Swapping residues in a nanobody against a MerR family regulator

The starting design is a nanobody that sits on helices and loops of its target, a MerR family transcriptional regulator from Bacillota.

Target: MFLFDYHGSSDKGAVEMNRKEVQAWFPLRDEELQSFEQAGLYDHPKAENGLMEYDDKDIKRLSLLVTLTQIGMNMEDIKTYIGYERCDIDQKSKKVLLLKKHRQALLEKLHDQQKCIDCLDMLLYDLQGCCCKR

Starting nanobody: QVQLQESGGGLVQPGGSLTLSCAASGYTSDFNPIGWFRQAPGKENEGVAAIDISTGTTTYADSVKGRFTISRDNAKDTVYLRMNSLKPEDTAIYYCASLVINRVTGEVKRYWGQGTQVTVSS

The two are predicted to dock like this:
């Protein structure tokens, strides 16, 4: 086992990560982590010396936040989605609708990229073909 | 249970290259993330590089960016750290590590390999 105690607290409670440890696992800059914290996206945030400490529930939430960001949600949509997650009344249909909106946007981007590849293929065909048209 | 086994460490001259391998077993397809940490004598653990298995997204410590590349074989549960332009300050025990989040229970588990020594010395 390591000599390093990476959270610096007793083993008697839940294991917590500081921001540095979180950044070792997730591709997030300080400003991105701070924006999630300032937007109030964690259920029971815990501060140590003014800096957030991440327990297992916070890490699960953070994993979701990274996923939503990666699919292209802006902060407003992320807040909306997390609001649905927190609601005592099941909001499954609203979550599905929001996810389908972003799924459609991703499909449109995929189709746009395919069109760009098609244009590239035409240019390559012209350059690689015979210089004498028949 | 997740098991991680490192290999590929050794002695190399400054400017040289090594590739570390991490064989992972006991995983499901839902891993997030896996990567490399290192500990030099008398220093704290430092994250080196990590890859999110589900998305392929990578992160690198500033000290290794541009020199090290983390990758995963899609057909195998093996993660690689290709280390180029090695410097004496890269000398450390390198550990493969994983953070596994249980989507049902919300439990987070941390797994560590036994480590492999990398020594950069002229």
């Amino acid at each position: 086992m390591f000599l390093f105690d990476y959270h610096g607290s007793s083993d008697k409670g839940a294991v917590e990560m500081n921001r540095k440890e979180v950044q070792a696992w997730f591709p997030l800059r300080d400003e991105e982590l701070q924006s999630f914290e300032q937007a109030g996206l964690y259920d029971h945030p815990k501060a140590e010396n003014g800096l957030m400490e991440y327990d297992d529930k916070d890490i699960k939430r953070l994993s979701l936040l990274v996923t939503l960001t990666q699919i292209g949600m802006n902060m407003e949509d992320i807040k909306t989605y997390i609001g649905y997650e927190r609601c005592d009344i099941d909001q499954k249909s609203k979550k599905v609708l929001l996810l389908k909106k972003h799924r459609q946007a991703l499909l449109e981007k995929l189709h746009d990229q395919q069109k760009c590849i098609d244009c590239l293929d035409m240019l390559l065909y012209d350059l690689q073909g015979c210089c004498c048209k028949r | 249970q997740v098991q991680l086994q490192e290999s590929g460490g050794g002695l190399v001259q400054p400017g040289g290259s090594l590739t570390l391998s991490c064989a992972a077993s006991g995983y499901t397809s839902d891993f997030n993330p896996i990567g490399w940490f290192r500990q030099a004598p008398g220093k704290e653990n430092e994250g080196v590089a990590a890859i999110d298995i589900s998305t392929g997204t990578t992160t690198y410590a500033d000290s290794v960016k541009g020199r090290f590349t983390i990758s995963r074989d899609n057909a195998k549960d093996t993660v690689y750290l290709r280390m180029n332009s090695l410097k004496p300050e890269d000398t450390a025990i390198y550990y493969c590590a994983s953070l596994v989040i249980n989507r049902v229970t919300g439990e987070v588990k941390r797994y560590w390999g036994q480590g492999t020594q990398v020594t950069v010395s002229s």

Every structure and binding effect described here is computed, not measured. Numbering runs sequentially along each chain rather than following an antibody scheme.

The binder's Pro33, Phe37, Ala50, Ala97 and Leu99 surround target Trp25. CDR2 covers target Pro27 and reaches Gln70, while CDR3 lies along the target helix bearing Asp56, Ile59 and Lys60. Each candidate makes swaps in the best binder so far, called the parent.

Candidate 1. Problem: Binder Gly35 and Thr58 graze target Trp25 and Pro27, respectively. Binder Thr59 rests on target Pro27, and Ile101 on target Ile59 and Lys60. What does G35L+T58R+T59I+I101R do? Solution: Predicted affinity decreases sharply, and no reliable pose emerges. Crowding near target Trp25 is one possible cause, but no single swap can be blamed.

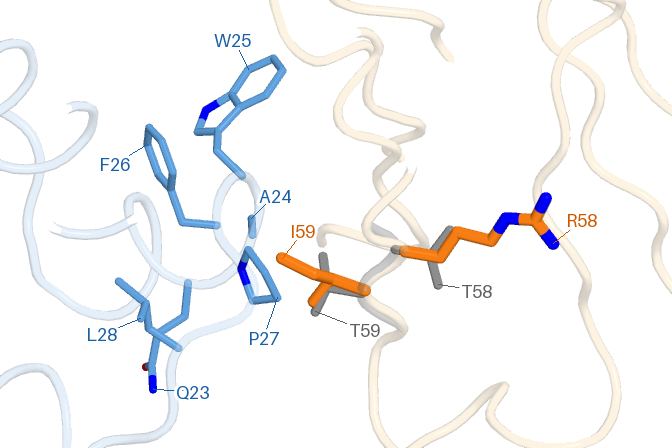
T59I and T58R on the parent's pose near target residues Gln23 to Leu28, with old side chains gray, new ones orange and the target blue. The close-ups each come from a single predicted structure, whose polar contacts are dashed; the discussion ignores those that don't recur across predictions.

Candidate 2. Problem: Binder Leu99 lies against target Met17, Trp25 and Phe26, while binder Gly35, Thr58 and Thr59 border target Trp25 or Pro27. How does G35R+T58G+T59M+L99G fare? Solution: The modelled interface deteriorates badly, leaving the binder's placement uncertain. Removing the leucine may strip nonpolar cover from the target's rings, though the other swaps could matter as much.

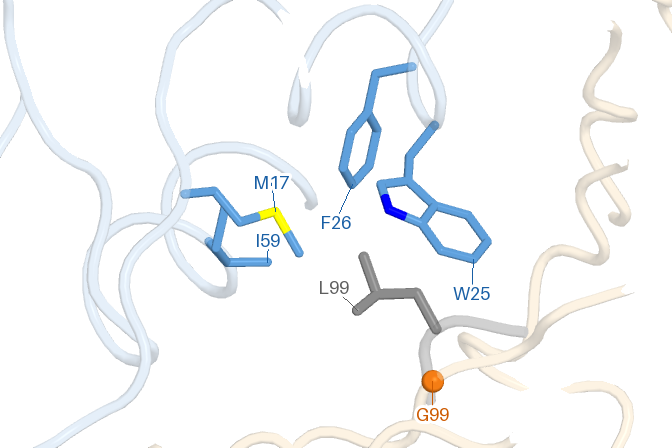
L99G on the parent's pose, with target Met17, Trp25, Phe26 and Ile59.

Candidate 3. Problem: Binder Pro33 and Leu99 meet target Trp25, Thr59 meets target Pro27, and Ile101 meets target Ile59 and Lys60. What follows from P33T+T59A+L99D+I101L? Solution: Predicted binding is greatly reduced, with no dependable pose. Burying a charged aspartate among nonpolar groups is a plausible, though unisolated, cause.

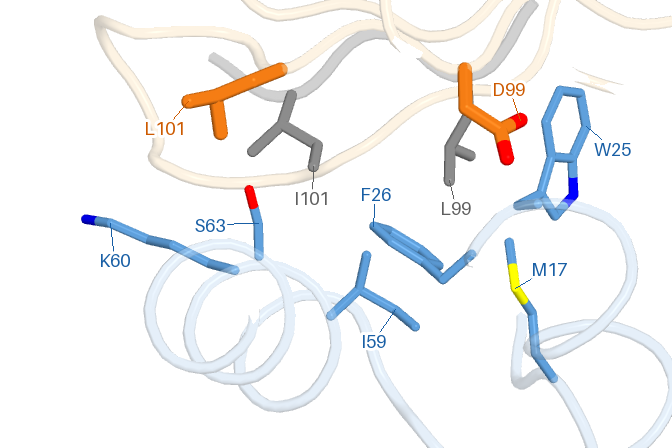
L99D and I101L on the parent's pose, near target Trp25, Phe26, Ile59 and Lys60.

Candidate 4. Problem: Binder Arg110, in CDR3, leans on target Met17. What happens with R110Y? Solution: The swap is expected to reduce affinity. Tyrosine reaches target Leu3, Tyr6, Val15 and Met17, but binder Leu99 leaves target Met17 and binder Val108 loses its backbone hydrogen bond to target Asp56. Arginine's length and charge may suit the surroundings of that aspartate better than a ring does.

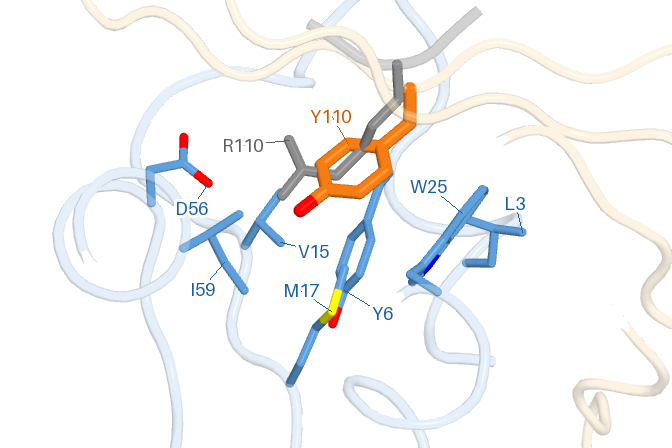
R110Y among target Leu3, Tyr6, Val15, Met17 and Asp56.

Candidate 5. Problem: Binder Thr55, in CDR2, only brushes target Gln70. How much does T55Q matter? Solution: It is computed to be strongly unfavorable, and the binder can no longer be placed reliably. The threonine's faint contact does not explain so large an effect.

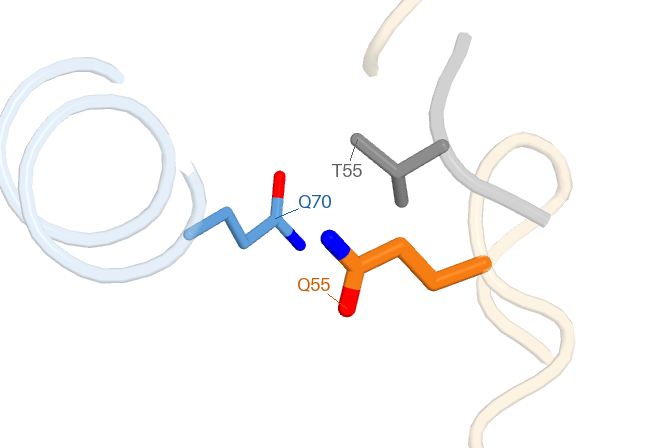
T55Q beside target Gln70.

Candidate 6. Problem: Binder Thr57 covers target Pro27 and hydrogen-bonds to target Gln70, and Arg110 meets target Met17. Binder Gly35 skims target Trp25, as Arg103 does target Lys60 and Ser63. What comes of G35W+T57S+R103Q+R110K? Solution: Predicted affinity decreases steeply, and no convincing pose remains. Tryptophan may not fit where glycine sits, but its effect cannot be separated from the rest.

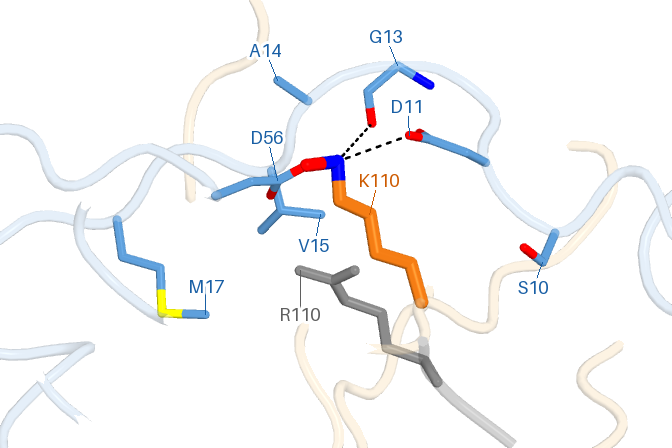
R110K near target Asp11, Val15, Met17 and Asp56.

Candidate 7. Problem: Binder Ser98, in CDR3, lies at the fringe of target Trp25. What is the effect of S98D? Solution: The modelled interface deteriorates. The aspartate stays peripheral, but the pose shifts: binder residues 110 to 112 pick up target Ser9, Ser10 and Asp11, while binder Val108 loses its bond to target Asp56. A negative charge may be poorly accommodated beside the nonpolar cluster.

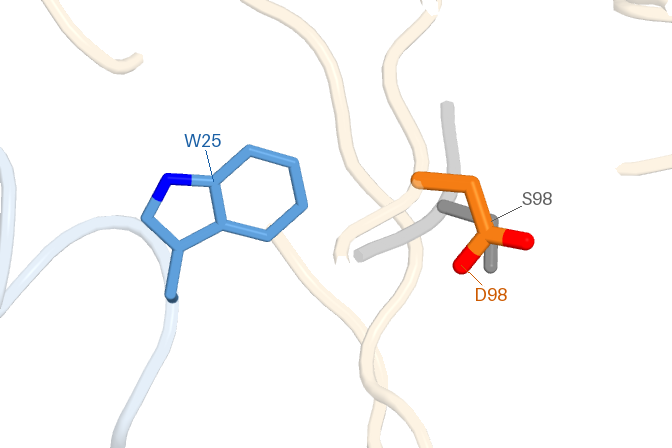
S98D beside target Trp25.

Candidate 8. Problem: Binder Asp52 has no lasting contact, Thr55 brushes target Gln70, Thr57 engages target Pro27 and Gln70, and Arg103 skims target Lys60 and Ser63. Where does D52I+T55S+T57A+R103Y lead? Solution: Predicted binding is improved, and this candidate becomes the parent. In a shifted pose, binder Ile52 and Ala57 rest on target Pro27, Ser55 takes over the hydrogen bond to target Gln70, and Phe31 meets target Thr67. Binder Tyr103 lies against target Lys60 and hydrogen-bonds with it and target Ser63. Nonpolar cover for the proline and polar bonds to the helix probably help, though the credit cannot be divided.

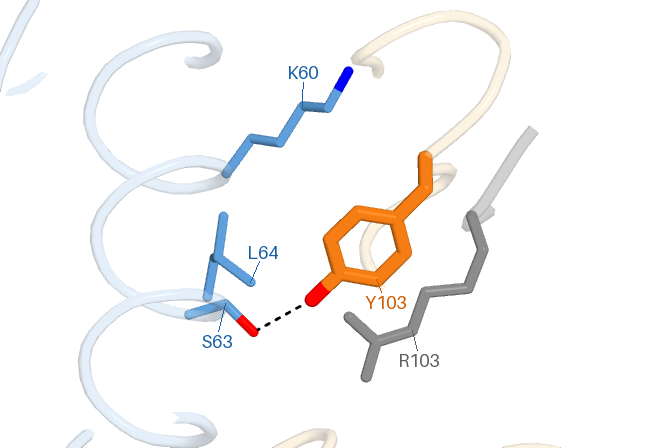
R103Y with target Lys60, Ser63 and Leu64.

Candidate 9. Problem: Binder Ile101 sits on target Ile59 and Lys60, and Arg110 on target Met17. Binder Gly106 grazes target Asp56 and Lys60, and Tyr111 grazes target Ser9. What does I101S+G106V+R110K+Y111F do? Solution: Predicted affinity decreases. Binder Val106 gains target Lys57, but Ser101 loses target Ile59, Tyr103 releases target Lys60, and binder Lys110 and Phe111 make only glancing contact. The shorter side chains at 101 and 110 may loosen CDR3's fit.

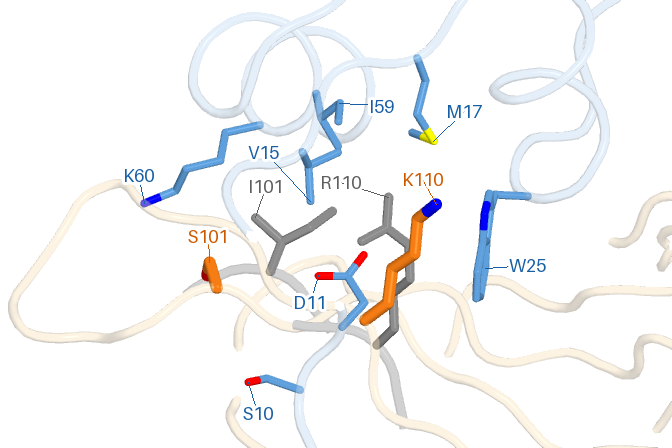
R110K and I101S near target Val15, Met17, Ile59 and Lys60.

Candidate 10. Problem: Binder Pro33, in CDR1, now touches both target Trp25 and Phe26. How does P33L fare? Solution: The swap is expected to enhance affinity and is carried forward. Leucine meets the same rings, perhaps filling the space more fully. Binder Arg110 gains target Val15 and a salt bridge to target Asp56, and Phe31 moves from target Thr67 to Ser63. Binder Thr59 loses a hydrogen bond to target Gln23, and Tyr103 its packing against target Lys60.

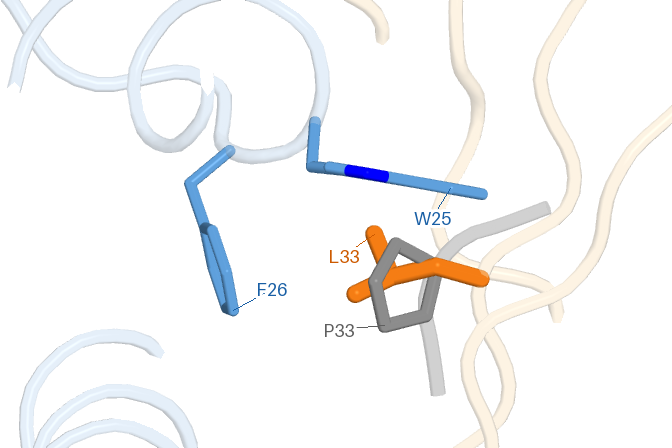
P33L with target Trp25 and Phe26.

Candidate 11. Problem: Binder Glu107, in CDR3, has no consistent partner on the target. What follows from E107T? Solution: Predicted binding is essentially unchanged, so the parent stays. Threonine finds no partner either. Elsewhere, added packing on target Val15, Met17 and Lys60 may offset the loss of binder Arg110's salt bridge.

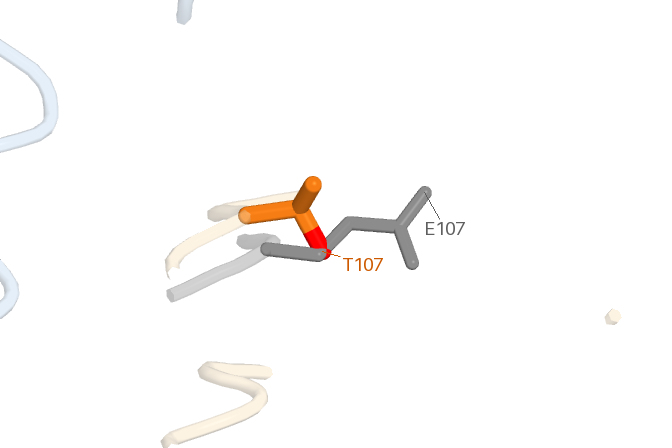
E107T, with no target residue close enough to draw.

Candidate 12. Problem: Binder Phe31 rests on target Ser63, Ser55 hydrogen-bonds to target Gln70, and Gly35 and Thr58 graze target Trp25 and Pro27. What happens with F31R+G35H+S55W+T58V? Solution: The modelled interface deteriorates severely, yielding no trustworthy pose. Added bulk at binder position 35 is again a suspect, though never tested alone.

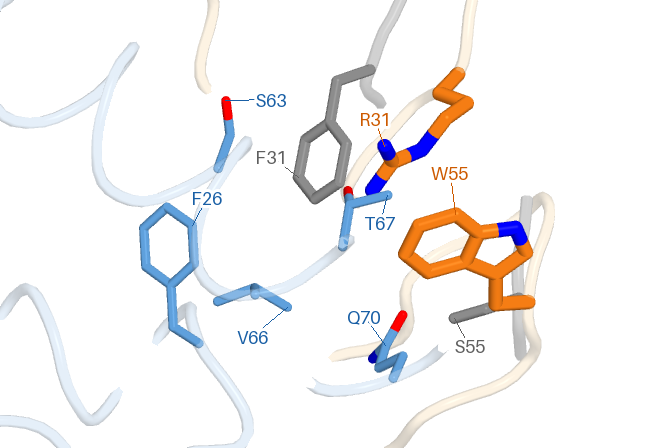
F31R and S55W on the parent's pose, near target Ser63, Thr67 and Gln70.

Candidate 13. Problem: Binder Ile34 just reaches target Trp25, while binder Asn32, Val104 and Glu107 lack stable contacts. What comes of N32E+I34M+V104D+E107T? Solution: Predicted affinity holds about level, and the swaps are not kept. The new residues remain just as peripheral, which probably explains the tolerance. Other contacts change as they do with E107T alone.

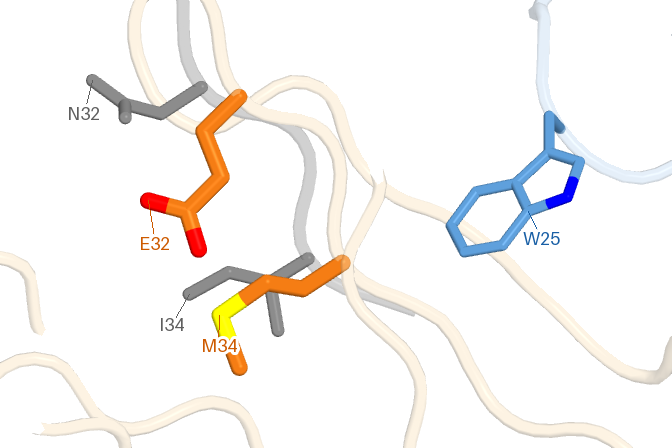
I34M and N32E with target Trp25.

Candidate 14. Problem: Binder Arg110 lies against target Val15 and pairs with target Asp56. What is the effect of R110H? Solution: The swap is computed to be unfavorable. Histidine loses both contacts and merely brushes target Met17 and Trp25. Being shorter and mostly neutral, it probably cannot replace the salt bridge.

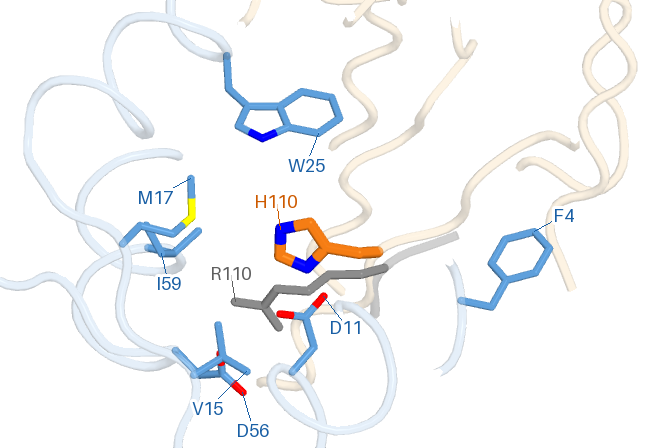
R110H among target Val15, Met17, Trp25 and Asp56.

Candidate 15. Problem: Binder Ser55 hydrogen-bonds to target Gln70. What does S55L do? Solution: Predicted binding is about the same, and the parent stays. Leucine lies against target Gln70 instead, and binder Lys109 gains contact with target Asp11. This packing may compensate for the lost bond.

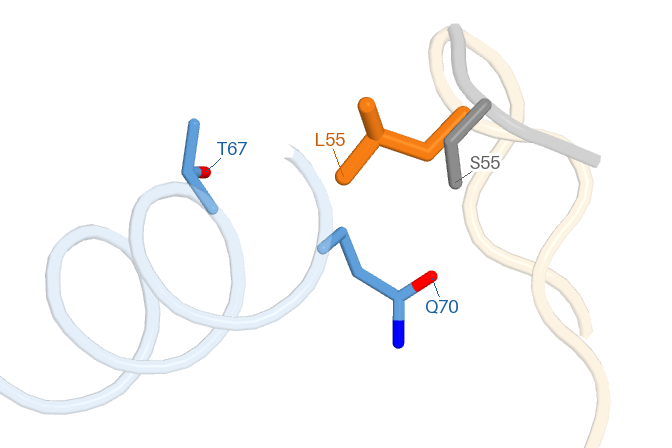
S55L with target Thr67 and Gln70.

The best design overall is candidate 10, carrying P33L+D52I+T55S+T57A+R103Y. Its predicted binding is greatly improved over the start, although the interface is modelled with only moderate confidence.

Final nanobody: QVQLQESGGGLVQPGGSLTLSCAASGYTSDFNLIGWFRQAPGKENEGVAAIIISSGATTYADSVKGRFTISRDNAKDTVYLRMNSLKPEDTAIYYCASLVINYVTGEVKRYWGQGTQVTVSS

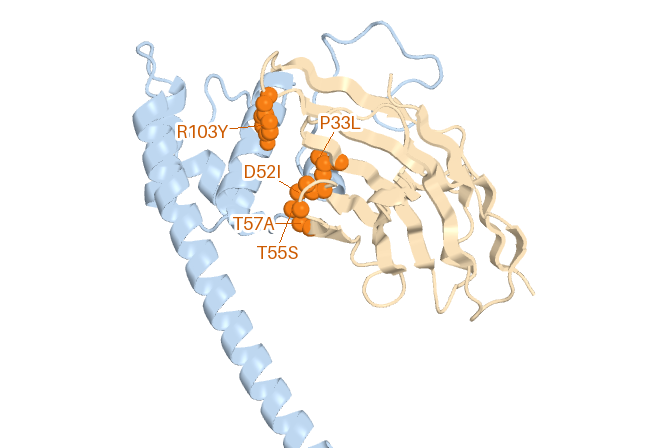
The final complex, with the target pale blue, the binder pale orange and side chains that differ from the start as orange spheres.

For this target, the predictions favor a nonpolar cradle around its Trp25, Phe26 and Pro27. Binder Leu33, Phe37, Ala50, Ala97 and Leu99 enclose the tryptophan, while Ile52, Ala57 and Thr59 cover the proline. Along the target helix, they favor aliphatic binder residues at 101 and 108 against target Ile59, and a hydrogen-bonding aromatic, Tyr103, that reaches target Lys60, Ser63, Leu64 and Thr67. Among the retained swaps, only P33L is supported on its own.

At binder position 110, arginine bridges to target Asp56 and is favored over tyrosine or histidine. Binder position 55 accepts serine or leucine, yet glutamine is strongly disfavored in the starting design. The predictions also argue against aspartate at binder position 98 and, less certainly because those swaps come in groups, against enlarging Gly35 or replacing Leu99 or Ile101.